The target is a bacterial UPF0033 domain-containing protein.

Target sequence: MPKTTLDYKGLQCPMPVLKLAATFKKAASGDVFEVISDDKGFEPDITAWCKETGNPLNSLTKSGNDITATITKK

Starting nanobody, numbered sequentially along the chain: QVQLVETGGGLVQPGGSLRLSCTASGFTFSEGAMNWVRQAPGKGLEWLSSINGSGSYALYADSVKGRFTISRDNAKNTLYLQMNSLQPDDTAVYFCAKSKSFFSRFTYDYWGQGTQVTVSS

Predicted starting complex, target first:
């Protein structure tokens, strides 16, 4: 599966997830996205969004201030 | 201990306006997403609106879009719902609720006690 990296550092909640949602409208089923944010609100936002939309949250890792989520378009 | 206290409910005529307030304590208000939810008599819960911690972004249910406005004053730890063009089917108990995420629906950490809004002639 090709993986696309989306760097949303500097964006404030809820903007990282809103931008991801816009990208997902164009994405194909099975596409994998790696999303990077440095906003502390991103973790609960991406977790809730994936649950509500049914897109799998494959992993969520933190390094320093950076939060990296890997999501599959369902 | 977290408290959410709604005020401002009451009786109003169709077409009227009402502003609800929700005063928060026991958590860092500015970092929490806040929500308004209502329950009409004999019905389930209906999500109405959410606002992010800073107050810079809000989302509304289609049923209230254009009539209701969510806002917050983080200096006063207060959430507001301005309700215009009220109709009888807006009659409900209105709750404020705190969620971890702006994108949560009905998965709320804390709820207020509710305030009754009655729209009737």
């Amino acid at each position: 599966m090709p993986k696309t990296t989306l760097d949303y550092k500097g964006l404030q909640c809820p903007m990282p997830v809103l931008k991801l949602a816009a990208t997902f409208k164009k994405a194909a089923s099975g596409d994998v996205f790696e999303v990077i944010s440095d906003d502390k609100g991103f973790e609960p936002d991406i977790t809730a969004w994936c649950k509500e939309t049914g897109n799998p949250l494959n992993s969520l890792t933190k390094s320093g201030n950076d939060i990296t989520a890997t999501i599959t378009k369902k | 201990q977290v408290q959410l206290v709604e005020t401002g409910g009451g009786l109003v005529q169709p077409g009227g306006s009402l502003r609800l307030s929700c005063t928060a304590s026991g958590f860092t208000f500015s970092e929490g997403a806040m929500n308004w939810v209502r329950q009409a008599p004999g019905k389930g819960l209906e999500w109405l609106s959410s606002i992010n911690g800073s107050g810079s972004y809000a989302l509304y249910a289609d049923s209230v879009k254009g009539r209701f406005t969510i806002s917050r004053d983080n200096a006063k730890n207060t959430l507001y719902l301005q309700m215009n063009s009220l109709q009888p089917d807006d009659t409900a108990v209105y709750f404020c609720a705190k969620s971890k995420s702006f994108f949560s629906r009905f998965t709320y950490d804390y709820w207020g006690q509710g305030t009754q809004v009655t729209v009737s002639s």

All structures and effects on binding described here come from computation, and none has been measured experimentally.

## Variant 1: Thr107Gln

The swap Thr107Gln, in the binder's CDR3 loop, leaves predicted affinity about the same. Threonine only grazes the target's Lys51, and glutamine, though longer and also able to form hydrogen bonds, does no more. The starting design remains the reference, the best design so far and the one on which each new swap is made.

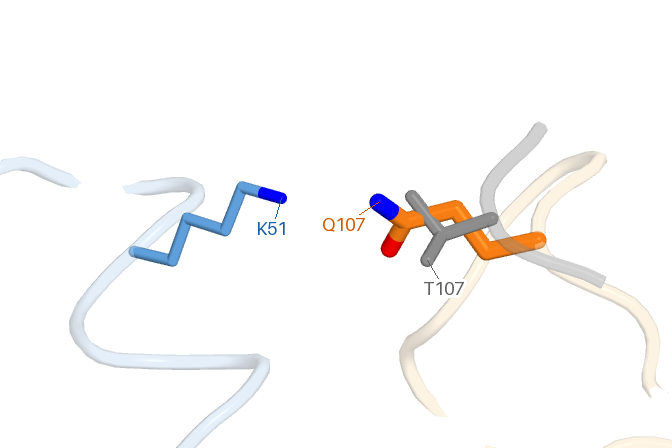
Thr107Gln beside target Lys51, with the old side chain in gray, the new one in orange and the target in blue. The close-ups each come from a single predicted structure, whose polar contacts are dashed; some don't hold up in repeat predictions, and the text doesn't count them.

## Variant 2: Ser101Phe

Ser101Phe, also in CDR3, is expected to hurt binding. Serine rests against the target's Pro44 and forms hydrogen bonds with that residue's backbone and with neighboring Asp45. The variant cannot be placed on the target with confidence, so its contacts are unknown. Phenylalanine has no hydroxyl and needs much more room, either of which could matter so close to a target helix. Ser101 stays.

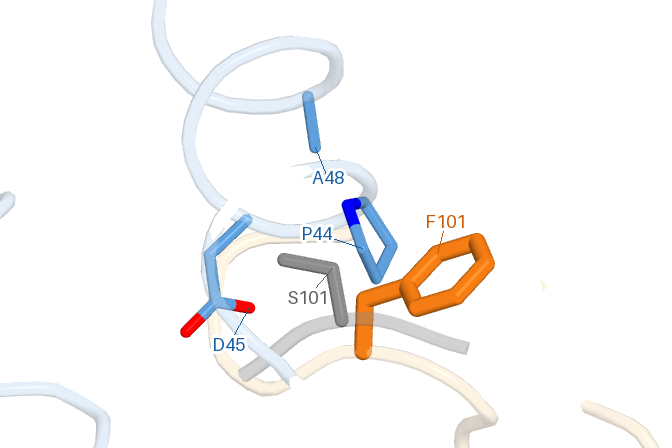
Ser101Phe with target residues Pro44, Asp45 and Ala48.

## Variant 3: Phe103Tyr

With Phe103Tyr in CDR3, the design ranks lower than the reference. The phenylalanine lies against a largely nonpolar patch of the target formed by Pro14, Val17, Leu18, Asp45 and Trp49. No reliable binding geometry emerges for tyrosine, but its added hydroxyl may be hard to accommodate there, since burying a polar group without a partner is costly.

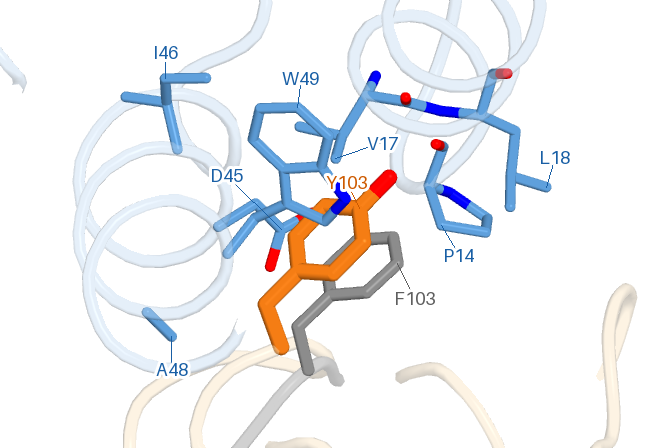
Phe103Tyr overlaid on the reference pose, among target residues including Pro14, Val17, Leu18 and Trp49.

## Variant 4: Phe103Leu

Predicted affinity is lower for Phe103Leu. Leucine preserves the hydrophobic character of this binder position but gives up the broad, flat ring that reaches from the target's Pro14 to its Trp49. Its own placement is uncertain, yet the result suggests that hydrophobicity alone is insufficient and that size or shape also counts.

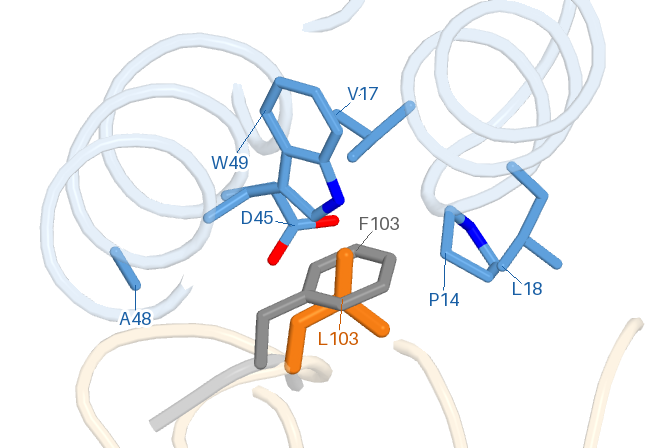
Phe103Leu with target residues Pro14, Val17, Leu18, Asp45, Ala48 and Trp49.

## Variant 5: Ser104Pro

The CDR3 swap Ser104Pro brings a predicted loss. Serine makes only glancing contact with the target's Ala48, and the variant has no dependable pose, so contacts do not explain the result. Proline restricts the backbone and removes an amide hydrogen, which might disturb the loop next to the binder's Phe103.

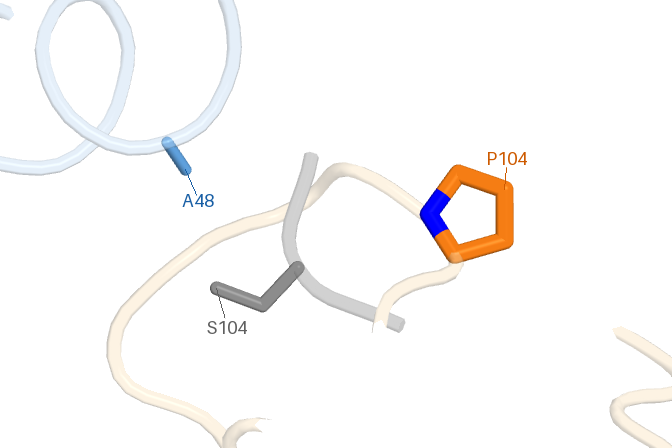
Ser104Pro superimposed on the reference pose, near target Ala48.

## Variant 6: Phe103His

Phe103His ranks lower than the reference. Histidine offers an aromatic ring, but one that is smaller and more polar than that of phenylalanine. Where it would sit is unresolved. A reasonable inference is that its ring nitrogens are a poor match for the target's Val17, Leu18 and Trp49, and the binder keeps Phe103.

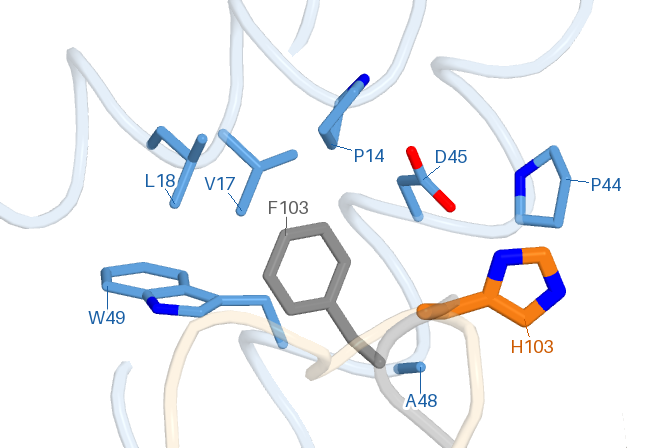
Phe103His amid target residues including Val17, Leu18, Asp45 and Trp49.

## Variant 7: Ser101Tyr

Ser101Tyr is expected to hurt. Tyrosine retains a hydroxyl, but carries it at the far end of a ring, well away from where serine bonds to the target's Pro44 backbone and Asp45. The modelled complex is too uncertain to assign new contacts. Taken with the phenylalanine result, this suggests that binder position 101 has little room for an aromatic side chain.

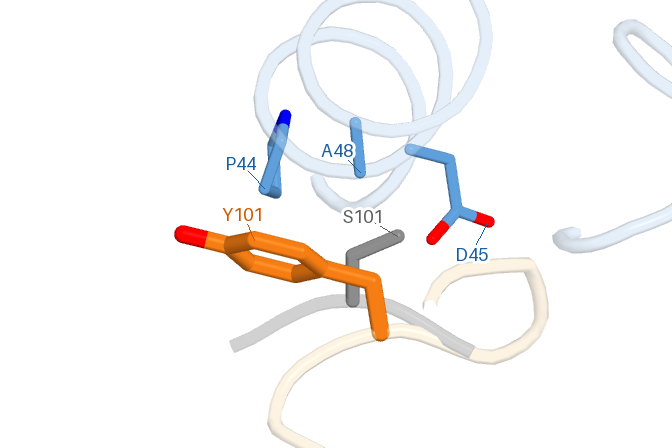
Ser101Tyr next to Pro44, Asp45 and Ala48 of the target.

## Variant 8: Ser104Phe

For Ser104Phe, predicted affinity is lower. Serine's marginal contact with the target's Ala48 might seem to leave space for a larger hydrophobic group, but the variant settles into no convincing arrangement. As with proline, the cause may lie in how a small, adaptable residue lets CDR3 fit against the target helix.

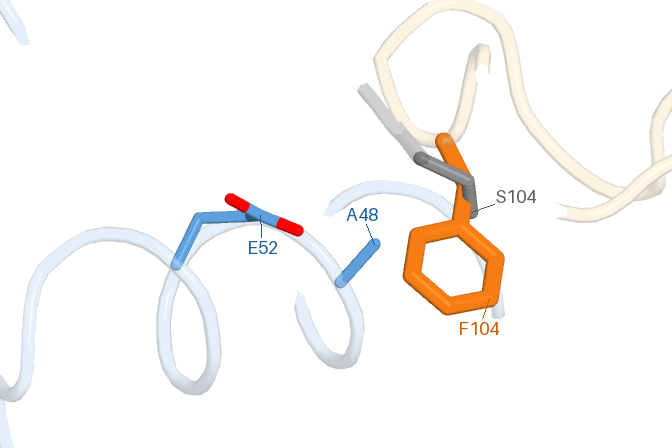
Ser104Phe with target residues Ala48 and Glu52.

## Variant 9: Ser104Lys

Ser104Lys gives a predicted loss. Lysine is flexible and positively charged, which could in principle suit a target helix bearing Asp45 and Glu52. However, no trustworthy pose shows a salt bridge replacing serine's light touch on target Ala48. That such different replacements all rank lower hints that serine's compactness matters, and it is retained.

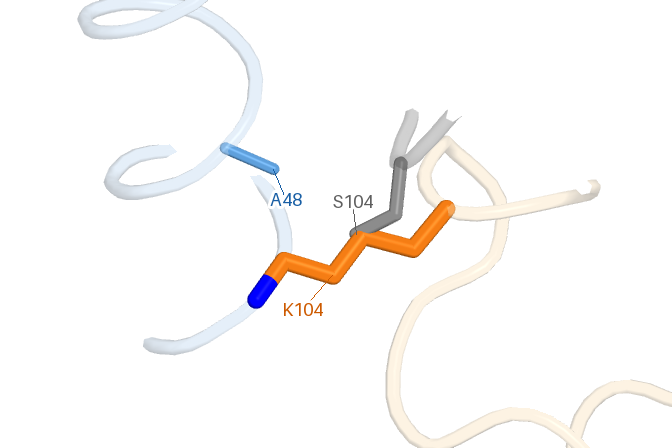
Ser104Lys beside target Ala48.

## Variant 10: Asn52Ala

In CDR2, Asn52Ala makes no appreciable difference to the ranking. Asparagine forms a hydrogen bond with the backbone of the target's Cys13 and leans on Pro14, whereas alanine keeps only the Pro14 contact. The hydrogen bonds from binder Ser101 to the target's Pro44 backbone, and from the backbone of binder Phe102 to target Asp45, also disappear. These bonds appear to add little overall, perhaps because water can satisfy the same groups. The swap is not carried forward.

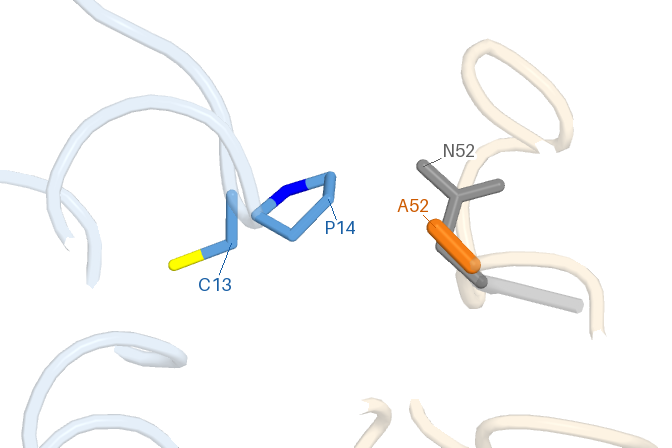
Asn52Ala with target residues Cys13 and Pro14.

## Variant 11: Phe103Trp

The Phe103Trp variant ranks lower. Tryptophan brings more aromatic surface to the patch around the target's Val17, Leu18 and Trp49, but also more bulk and a polar NH group, and its contacts cannot be established. Since both smaller and larger side chains fall short, the patch seems to select for the shape and nonpolar character of phenylalanine.

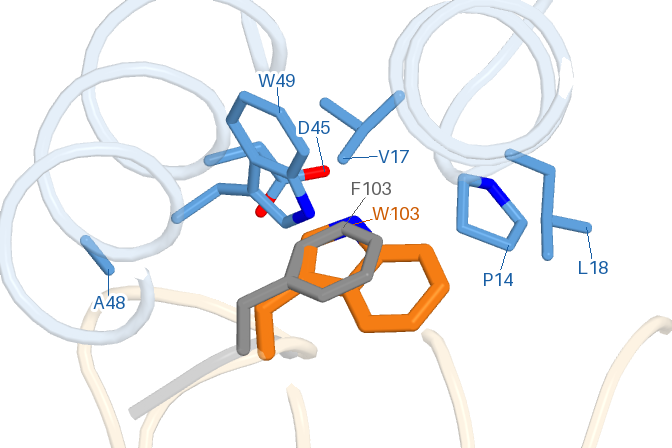
Phe103Trp among target residues Pro14, Val17, Leu18, Asp45, Ala48 and Trp49.

## Variant 12: Tyr57Trp

The CDR2 swap Tyr57Trp is predicted to be neutral. Tyrosine lies against the target's Pro14 and Leu18, and tryptophan keeps these contacts while extending to Met15. Elsewhere, the backbone of binder Phe102 loses its hydrogen bond to target Asp45. The changes may offset each other, or both may be minor. Either ring appears acceptable, and the reference keeps tyrosine.

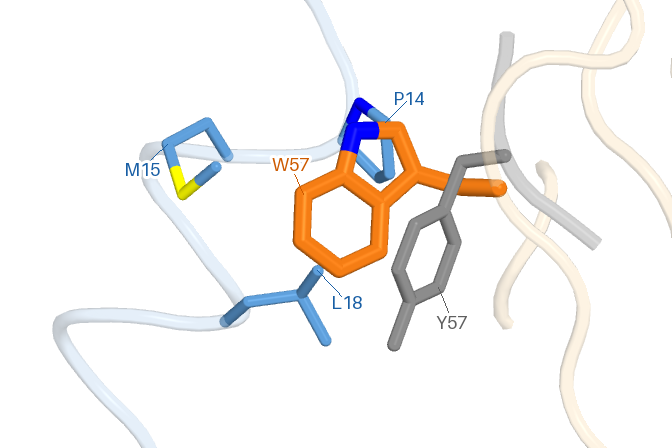
Tyr57Trp with Pro14, Met15 and Leu18 of the target.

## Variant 13: Asn52Met

Asn52Met is expected to hurt binding. Methionine cannot reproduce asparagine's hydrogen bond to the target's Cys13 backbone, but alanine gives up that bond at no evident cost. A likelier cause is that the longer side chain crowds the target loop around Pro14, although the variant's pose is too doubtful to confirm this.

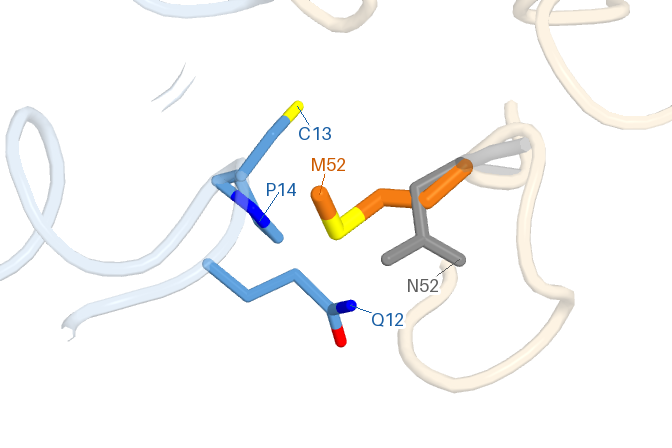
Asn52Met overlaid on the reference pose, with target residues Gln12, Cys13 and Pro14.

## Variant 14: Phe102Arg

Predicted affinity is lower with Phe102Arg in CDR3. Phenylalanine sits against the target's Pro14 while its backbone forms a hydrogen bond with Asp45. Arginine might conceivably pair with that aspartate, but no well-defined complex supports the idea. The position may instead prefer a nonpolar side chain to cover the proline ring. The starting design is still the reference.

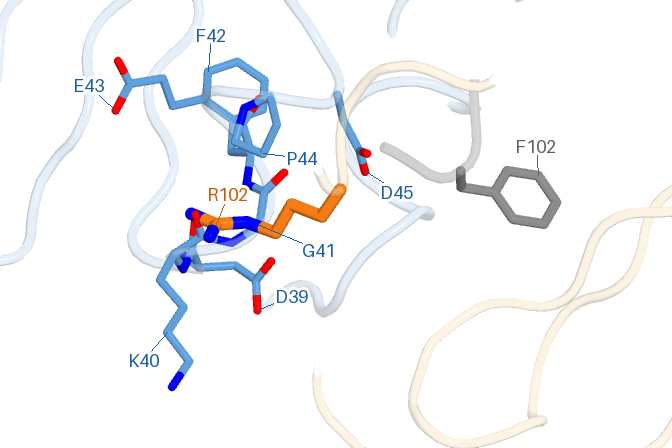
Phe102Arg superimposed on the reference pose, beside the target segment from Asp39 to Asp45.

## Variant 15: Phe106His

The CDR3 swap Phe106His brings a predicted gain. Phenylalanine here has no consistent contact with the target, whereas histidine forms a hydrogen bond with the target's Glu52. An imidazole NH is a natural partner for a carboxylate, so the gain plausibly comes from giving an idle side chain a polar interaction. This variant becomes the reference, and His106 is carried forward.

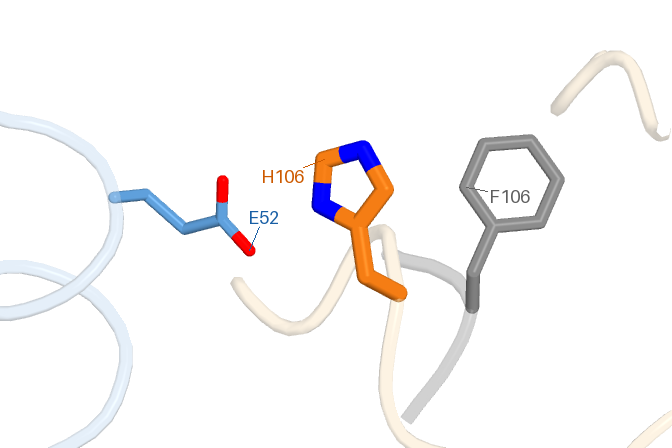
Phe106His with target Glu52.

## Variant 16: Phe103Tyr

Made on the reference containing His106, Phe103Tyr ranks far lower. In this reference, the binder's Phe103 contacts the target's Ala48 as well as Pro14, Val17, Leu18, Asp45 and Trp49. Tyrosine again cannot be positioned reliably. A loss in both backgrounds strengthens the inference that this patch has no comfortable place for an extra hydroxyl.

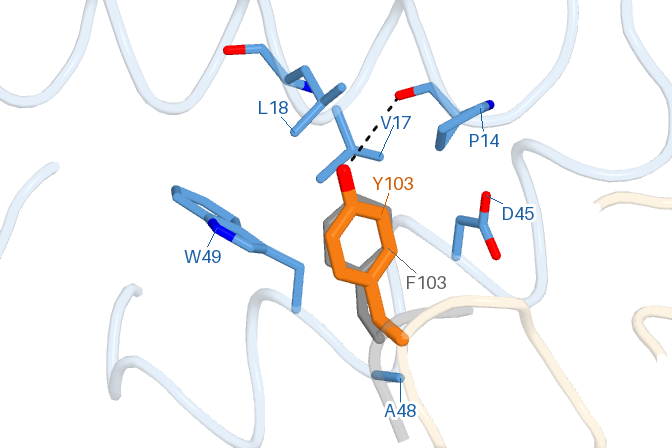
Phe103Tyr with target residues Pro14, Val17, Leu18, Asp45, Ala48 and Trp49.

## Variant 17: Phe103Ile

Phe103Ile causes a large predicted loss. Isoleucine is nonpolar, but it is shorter than phenylalanine and branches close to the backbone. Its contacts remain uncertain; like leucine, it probably cannot bridge the target's Val17 and Leu18 on one side and Ala48 and Trp49 on the other. Phe103 is kept.

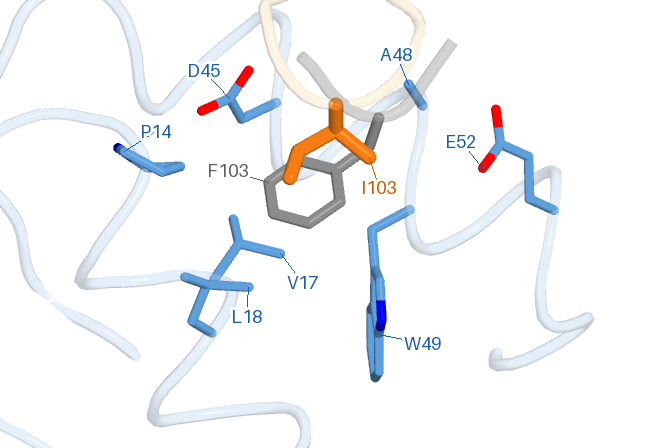
Phe103Ile amid target residues including Val17, Leu18, Ala48 and Trp49.

## Variant 18: Ser104Tyr

Predicted affinity is much lower for Ser104Tyr. In the current reference, serine only brushes the target's Ala48 and Glu52, and tyrosine yields no credible pose, so contacts alone cannot account for so large an effect. The result fits the other swaps here in suggesting that the loop tolerates neither added bulk nor a constrained backbone at this position.

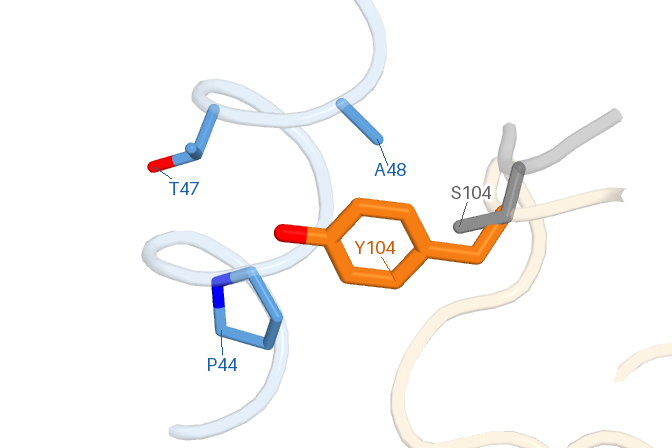
Ser104Tyr with target residues Pro44, Thr47 and Ala48.

## Variant 19: Phe102Ile

With Phe102Ile, the design ranks far higher and becomes the reference. Isoleucine keeps the contact with the target's Pro14, although this position's backbone hydrogen bond to target Asp45 is gone. The binder's Asn52 also loses its contacts with target Cys13 and Pro14, and binder Ser101 no longer bonds to the target's Pro44 backbone. These losses do not explain the gain. One possibility, consistent with the arginine result, is that a compact nonpolar side chain seats the loop better against Pro14.

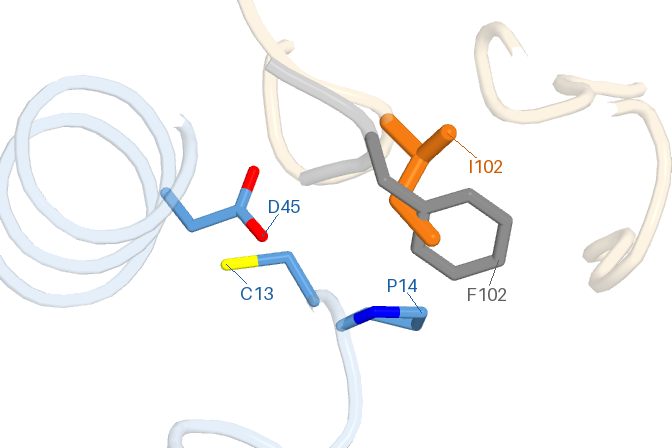
Phe102Ile with target residues Cys13, Pro14 and Asp45.

## What the predictions favor

The best design overall combines Phe106His and Phe102Ile. It ranks far higher than the starting nanobody, and its interface is predicted with moderate confidence.

Final sequence: QVQLVETGGGLVQPGGSLRLSCTASGFTFSEGAMNWVRQAPGKGLEWLSSINGSGSYALYADSVKGRFTISRDNAKNTLYLQMNSLQPDDTAVYFCAKSKSIFSRHTYDYWGQGTQVTVSS

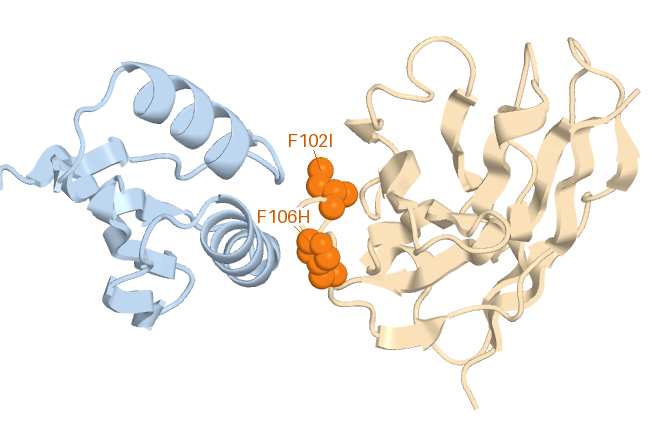
The whole final complex, with the target in pale blue, the binder in pale orange and the side chains changed by Phe102Ile and Phe106His as orange spheres.

The predictions favor a binder whose CDR3 covers the target's nonpolar patch with closely matched side chains. Binder Phe103 is central, contacting the target's Pro14, Val17, Leu18, Asp45, Ala48 and Trp49, and it outranks tyrosine, tryptophan, histidine, leucine and isoleucine. Next to it, position 102 favors a compact hydrophobic residue against target Pro14, with isoleucine the best of those tried. From CDR2, either tyrosine or tryptophan at position 57 covers target Pro14 and Leu18.

Along the target's helical stretch from Pro44 to Glu52, the predictions favor polar partners for the charged residues. In the final model, binder Ser101 forms a hydrogen bond with target Asp45, binder His106 and the backbone of Arg105 do so with target Glu52, and binder Thr107 does so with target Lys51. Not every hydrogen bond needs preserving, as the neutral result for alanine at binder position 52 suggests.

The binder changes expected to hurt are replacing Phe103, placing an aromatic ring at 101, and introducing arginine at 102, methionine at 52, or proline or a large side chain at 104. Serine remains the favored residue at both 101 and 104, on either side of the hydrophobic pair Ile102 and Phe103.